# Improving a minibinder against a CdiI immunity protein

The target is a CdiI immunity protein domain-containing protein from Mycobacteriaceae.

Target sequence: MTRADDFDNTSWKLRQFFGAYFHEDWSLDANDTEEVVEQYLAENRVSPEQAAKLAARIDQIIATHPESELKRVLFDTWGSYYAATAPETYATWLAEIAARFRQVT

Starting binder: SKDYEITPLSFGGGKIEAIRVELKSERKANALVARLRNRFPGRVDVRPYPYYDSIRIIIMLPSPDIAEEVIEAIKEVLDQ

Backbone model:
């Protein structure tokens, strides 16, 4: 499958978010998801419009995969090393991030 | 080579989608970050972070096609 290297700027930006901010050592660099998300928003000066697009893309990830696939998809496609531990699910983790992105003003 | 480590990352997909560099010299790490941002403007995302007594740099690639070019650029900076 051709990579989305030519037209899906939102997917590239989302991959930058997951890969560069939930990298393999993310927990040495931040204390929790909220801190990671705030670092990303500040360092990239994310606009409300772009944040809403990222949130919508996250919703699509949740909508197109059962919970049992999300760990693999988040790693294989998005480069995320985050490990959700019960009672947190990957879906609730993603929904939290999307909710925060929708609050960007 | 002996003062740094370059690790290609494929995230289970079989294609190189990011590169991690580890080194101890803050001066060389800063130089590398600046050089990659200047050499590949808007084409890579370069983020340094602390890792114990070292510095790691994650370099996100928009496509595996440029991985070799980026790796060679890293070596040019760090082999000096």

None of these binders has been made or tested, so all structures and binding effects are computed predictions.

## E17G and P62K

Problem: The starting binder is the current lead. What follows from E17G in its second strand and P62K in a loop?

Solution: A large predicted loss. In the lead, Glu17 forms a salt bridge with target Arg15, and Pro62 rests against target Trp12. The mutant cannot be placed reliably. Glycine may loosen the strand, but neither change can be blamed alone.

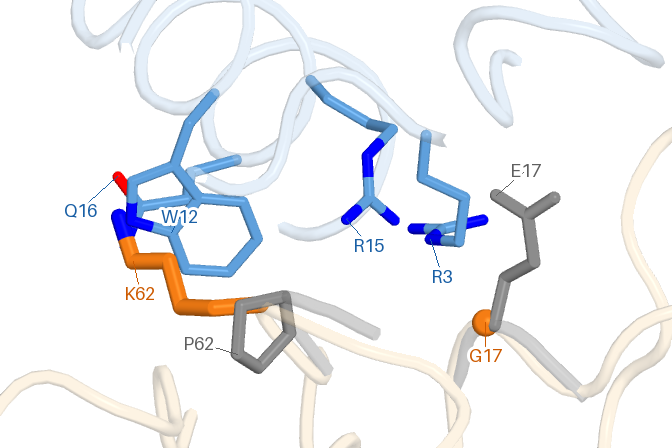
E17G and P62K overlaid on the earlier pose, with old side chains gray, new ones orange, and target residues, including Trp12 and Arg15, blue. In every panel, a dashed line is a polar contact in that particular model; a bond that most other predictions lack is treated as absent in the text.

## R47K and P50K

Problem: How does the binder fare with R47K and P50K in its third strand?

Solution: It makes a predicted gain, and this mutant becomes the current lead. Lys47 stays against target Ala20 and Tyr21 but drops arginine's polar links to the Ala20 backbone, Asp29, Gln39 and Glu43. Binder Lys50, like the proline it replaces, only grazes the target. The contacts do not explain the gain.

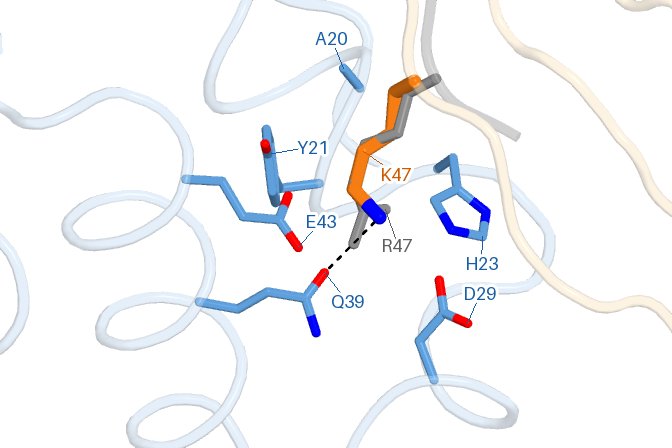
R47K among target Ala20, Tyr21, Asp29, Gln39 and Glu43.

## F11H and M60F

Problem: What happens with F11H in a binder loop and M60F in the fourth strand?

Solution: The predicted loss is large. The lead's Phe11 nestles among target Phe75, Asp76, Gly79 and Tyr81, while its Met60 covers target Trp12, Arg15, Gly19 and Ala20. No dependable pose remains. Histidine may be too polar, or the new phenylalanine too bulky, or both.

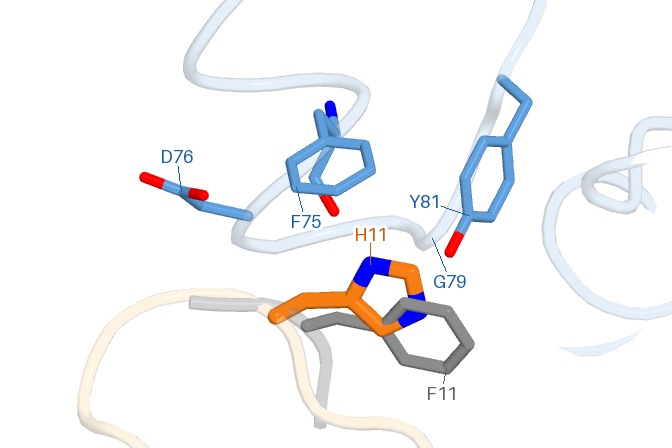
F11H beside target Phe75, Asp76, Gly79 and Tyr81.

## F11Q and R56L

Problem: What if F11Q is paired with R56L in the binder's fourth strand?

Solution: This also brings a large predicted loss, leaving the placement uncertain. The mutant lacks both the ring that meets target Phe75 and Tyr81 and the positive charge that pairs with target Asp25. Either removal could be responsible.

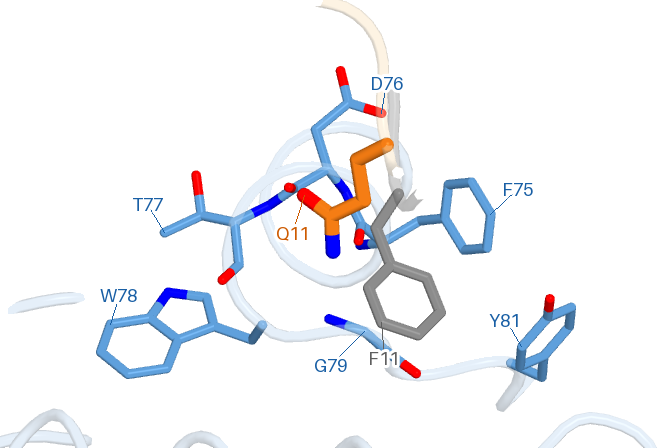
F11Q overlaid on the earlier pose near target Phe75, Gly79 and Tyr81.

## E17K and R56K

Problem: E17K reverses a binder charge, while R56K preserves one. What is the result?

Solution: The prediction is essentially unchanged, so the current lead stays. Binder Lys17 trades the salt bridge with target Arg15 for a hydrogen bond to the backbone of target Asp76. Binder Lys56 still pairs with target Asp25. The Arg15 bridge therefore appears replaceable.

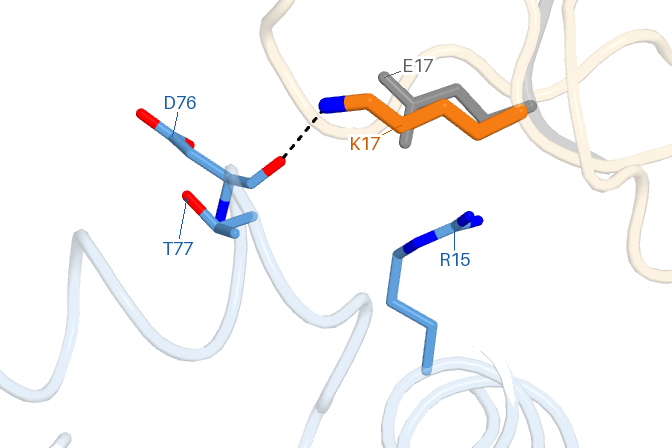
E17K with target Arg15, Asp76 and Thr77.

## M60N and L61V

Problem: What do the neighboring fourth-strand changes M60N and L61V do?

Solution: They cause a large predicted loss. Binder Asn60 touches target Gln16 and hydrogen-bonds to its backbone, abandoning methionine's spread across Trp12, Arg15, Gly19 and Ala20. Binder Val61 lacks leucine's backbone hydrogen bond to target Arg15. Lost nonpolar contact is a plausible cause, though the changes are not separated.

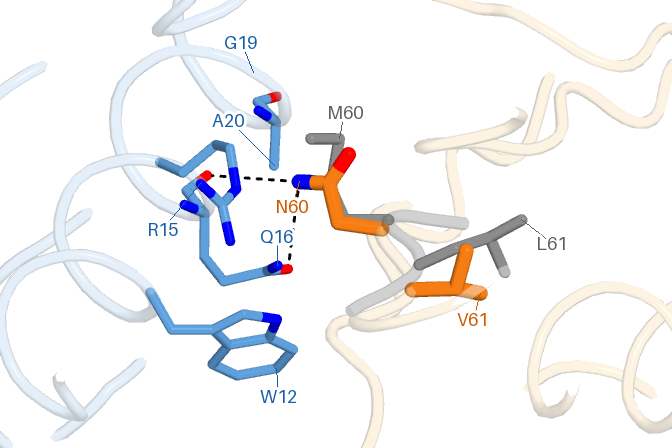
M60N and L61V facing target Trp12, Arg15, Gln16, Gly19 and Ala20.

## R56Q

Problem: How does the binder respond to R56Q alone?

Solution: With a large predicted loss. Glutamine is polar but uncharged, so it cannot reproduce the salt bridge from binder Arg56 to target Asp25, and no convincing pose emerges. Since the mutant with lysine here holds level, positive charge is probably what matters.

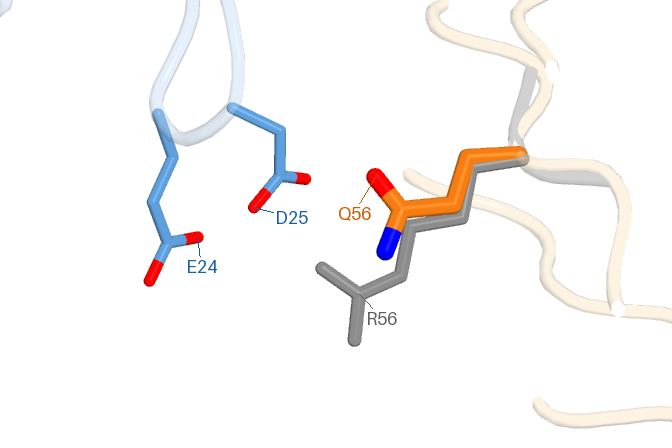
R56Q overlaid on the earlier pose by target Glu24 and Asp25.

## K47P and Y49F

Problem: What comes of K47P and Y49F in the third strand?

Solution: A large predicted loss follows, with no trustworthy pose. The lead's Lys47 lies against target Ala20 and Tyr21, and its Tyr49 meets target His23, Asp25 and Asp29, hydrogen-bonding to Asp25. Proline may distort the strand, and phenylalanine lacks tyrosine's hydroxyl, but their shares of the loss are unknown.

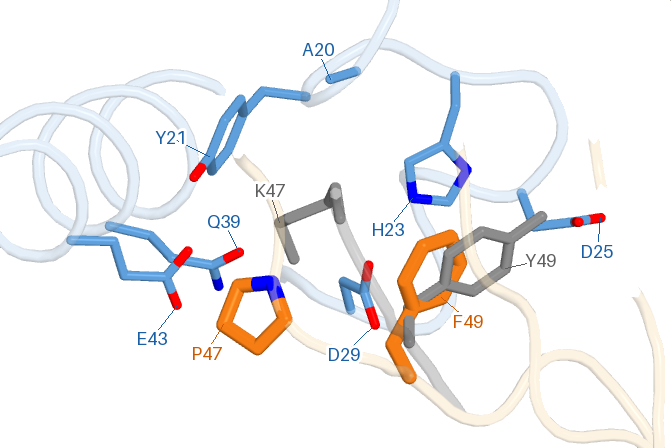
K47P and Y49F overlaid on the earlier pose near target Ala20, Tyr21, His23 and Asp25.

## K47L

Problem: Leucine is nonpolar and sits comfortably in strands. How does K47L compare with the current lead?

Solution: It shows a large predicted loss. Although leucine might in principle cover target Ala20 and Tyr21 as lysine does, the mutant finds no reliable placement. With target Asp29 and Glu43 nearby, this position seems to need a long, positively charged side chain.

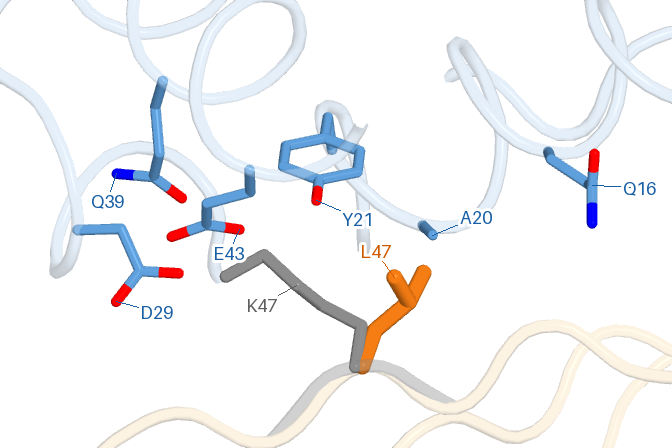
K47L overlaid on the earlier pose among target Ala20, Tyr21, Asp29 and Glu43.

## P62R

Problem: What does P62R do in the loop after the fourth strand?

Solution: It gives a predicted gain and joins the current lead. Binder Arg62 keeps proline's contact with target Trp12, hydrogen-bonds to target Asn9, and uses its backbone to bond with target Arg15. Binder Ile58 also regains contact with target Ala20. Replacing rigid proline may let the loop settle more closely.

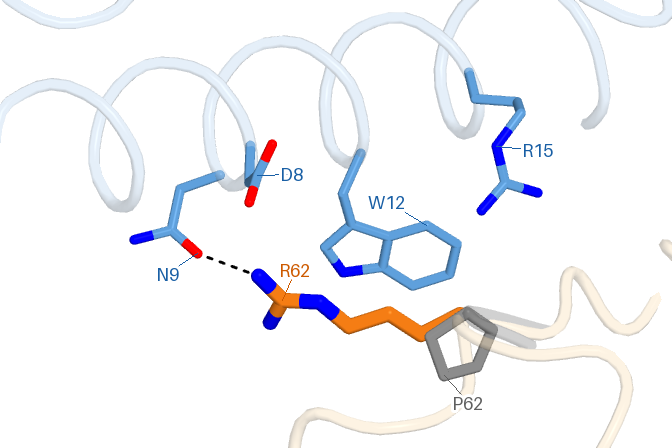
P62R alongside target Asp8, Asn9, Trp12 and Arg15.

## D45H

Problem: D45H exchanges an acid for a ring in the third strand. What is the effect?

Solution: The result is a predicted gain, and the change is carried forward. Like aspartate, binder His45 touches target Trp12 and Gln16 and hydrogen-bonds to the latter, while binder Phe11 slips away from target Asp76. These contacts offer no clear explanation, though shedding negative charge may suit this acidic target.

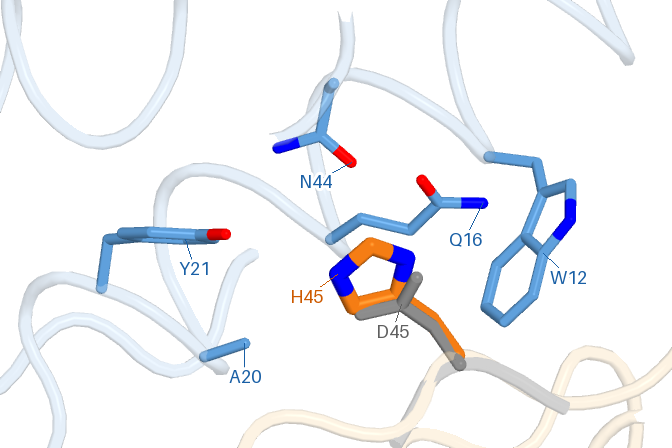
D45H near target Trp12, Gln16 and Tyr21.

## R20Q and R62I

Problem: What if the binder exchanges two arginines, through R20Q in the second strand and R62I?

Solution: The pair is predicted to be neutral and is not kept. Binder Gln20 loses the salt bridge to target Glu24. Binder Ile62 gives up target Asn9 but retains the Trp12 contact and the backbone bond to Arg15, suggesting these matter more than charge. A new backbone bond from binder Gly42 to target Trp12 may also compensate.

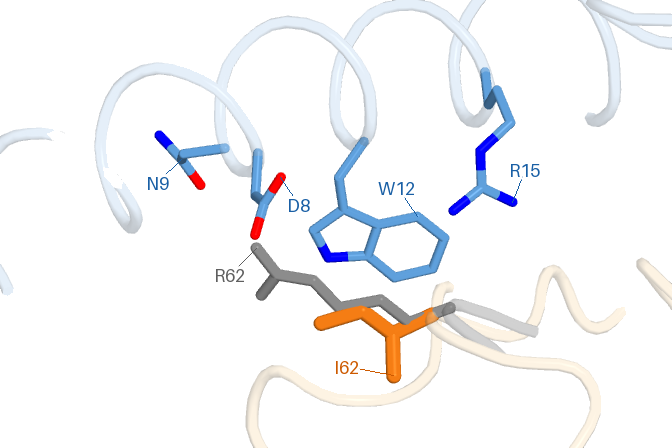
R62I with target Asp8, Asn9, Trp12 and Arg15.

## R20I

Problem: Where does R20I alone leave the binder?

Solution: About level in predicted binding, so the current lead stands. Binder Ile20 makes no lasting contact with the target, whereas arginine pairs with target Glu24. That bridge seems to contribute little, perhaps because water competes well for the charges.

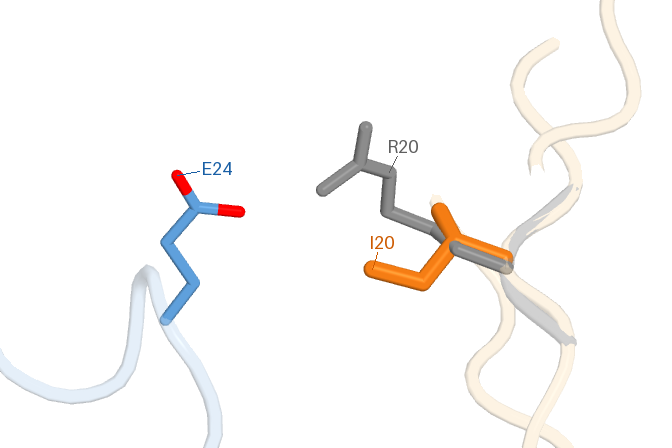
R20I opposite target Glu24.

## Y51F

Problem: Y51F removes a hydroxyl from the third strand. What follows?

Solution: Neither a predicted gain nor a loss, and the lead keeps tyrosine. Binder Phe51 lies against target Asp25 and Leu28 just as Tyr51 does, so the ring appears sufficient. Elsewhere, binder Arg62 pairs with target Asp8 and binder Phe11 recovers target Asp76, without evident benefit.

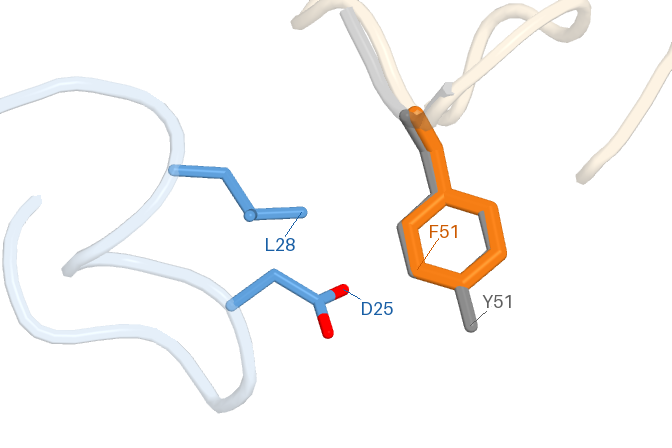
Y51F against target Asp25 and Leu28.

## R62E

Problem: What happens when R62E reverses the charge at this loop position?

Solution: The mutant takes a predicted loss and is set aside. Binder Glu62 replaces arginine's contacts with a salt bridge to target Lys13 and a backbone bond to target Trp12. The pose shifts, moving binder Phe11 from target Phe75, Gly79 and Tyr81 onto Arg15, Gln16 and Gly19. Leaving that aromatic patch probably outweighs the new bridge.

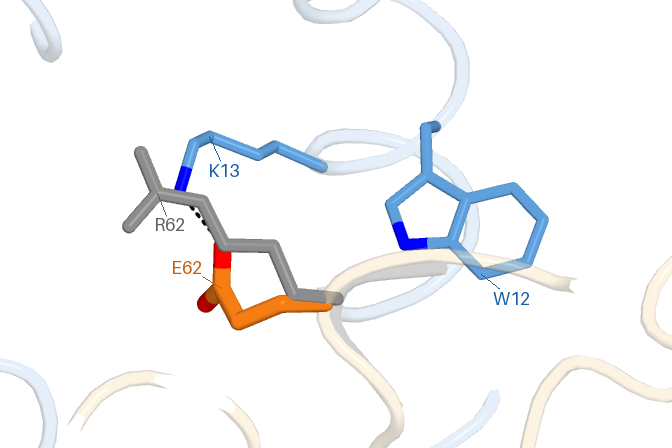
R62E near target Trp12 and Lys13, with the old binder overlaid on the new pose.

## F11Y

Problem: How does adding a hydroxyl through F11Y affect the binder?

Solution: Predicted binding holds about steady, and the lead retains phenylalanine. Binder Tyr11 meets the same target residues, Phe75, Gly79 and Tyr81, which suggests that the shared ring does the work.

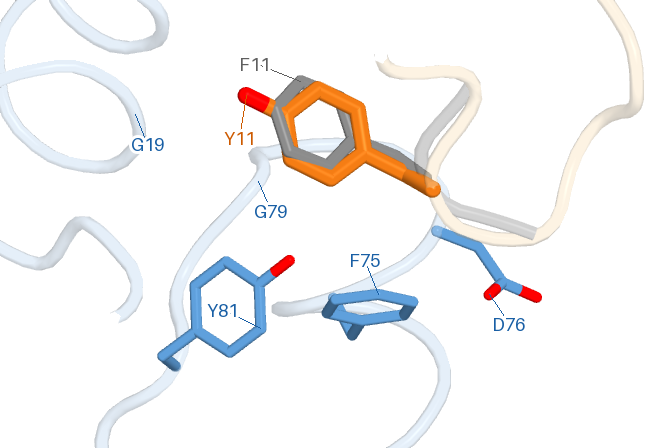
F11Y among target Phe75, Gly79 and Tyr81.

## What this target wants from a binder

The best design carries D45H, R47K, P50K and P62R. It shows a large predicted gain over the start, with a confidently modelled interface.

Final binder: SKDYEITPLSFGGGKIEAIRVELKSERKANALVARLRNRFPGRVHVKPYKYYDSIRIIIMLRSPDIAEEVIEAIKEVLDQ

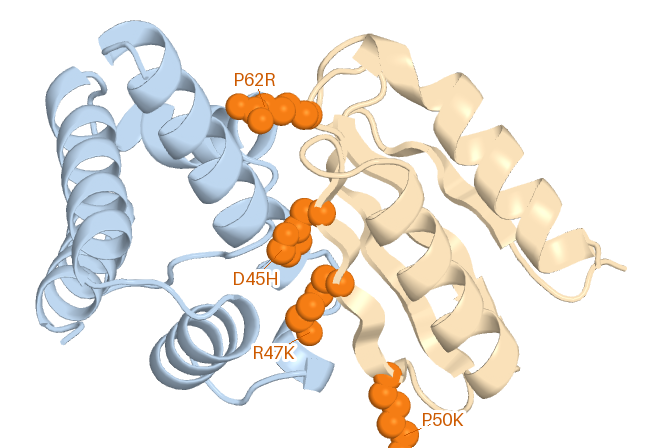
The final complex, with the target pale blue, the binder pale orange, and side chains that differ from the start as orange spheres.

The predictions favor phenylalanine or tyrosine at binder position 11, against target Phe75 and Tyr81, and lysine or arginine at binder positions 47 and 56, near target Glu43 and Asp25 respectively. Beside target Trp12, they favor histidine at binder position 45 and arginine, or possibly isoleucine, at 62.

They also support keeping binder Met60 over target Trp12, Gly19 and Ala20, binder Leu61 at target Arg15, and binder Tyr49 at target Asp25, although that evidence comes from paired changes. Either tyrosine or phenylalanine serves at binder position 51, and the salt bridges from positions 17 and 20 look optional.

The predictions argue against removing the binder's positive charge at 47 or 56 and against an acid at 62. Less certainly, they disfavor histidine or glutamine at 11, asparagine or phenylalanine at 60, and new glycine or proline residues within the strands.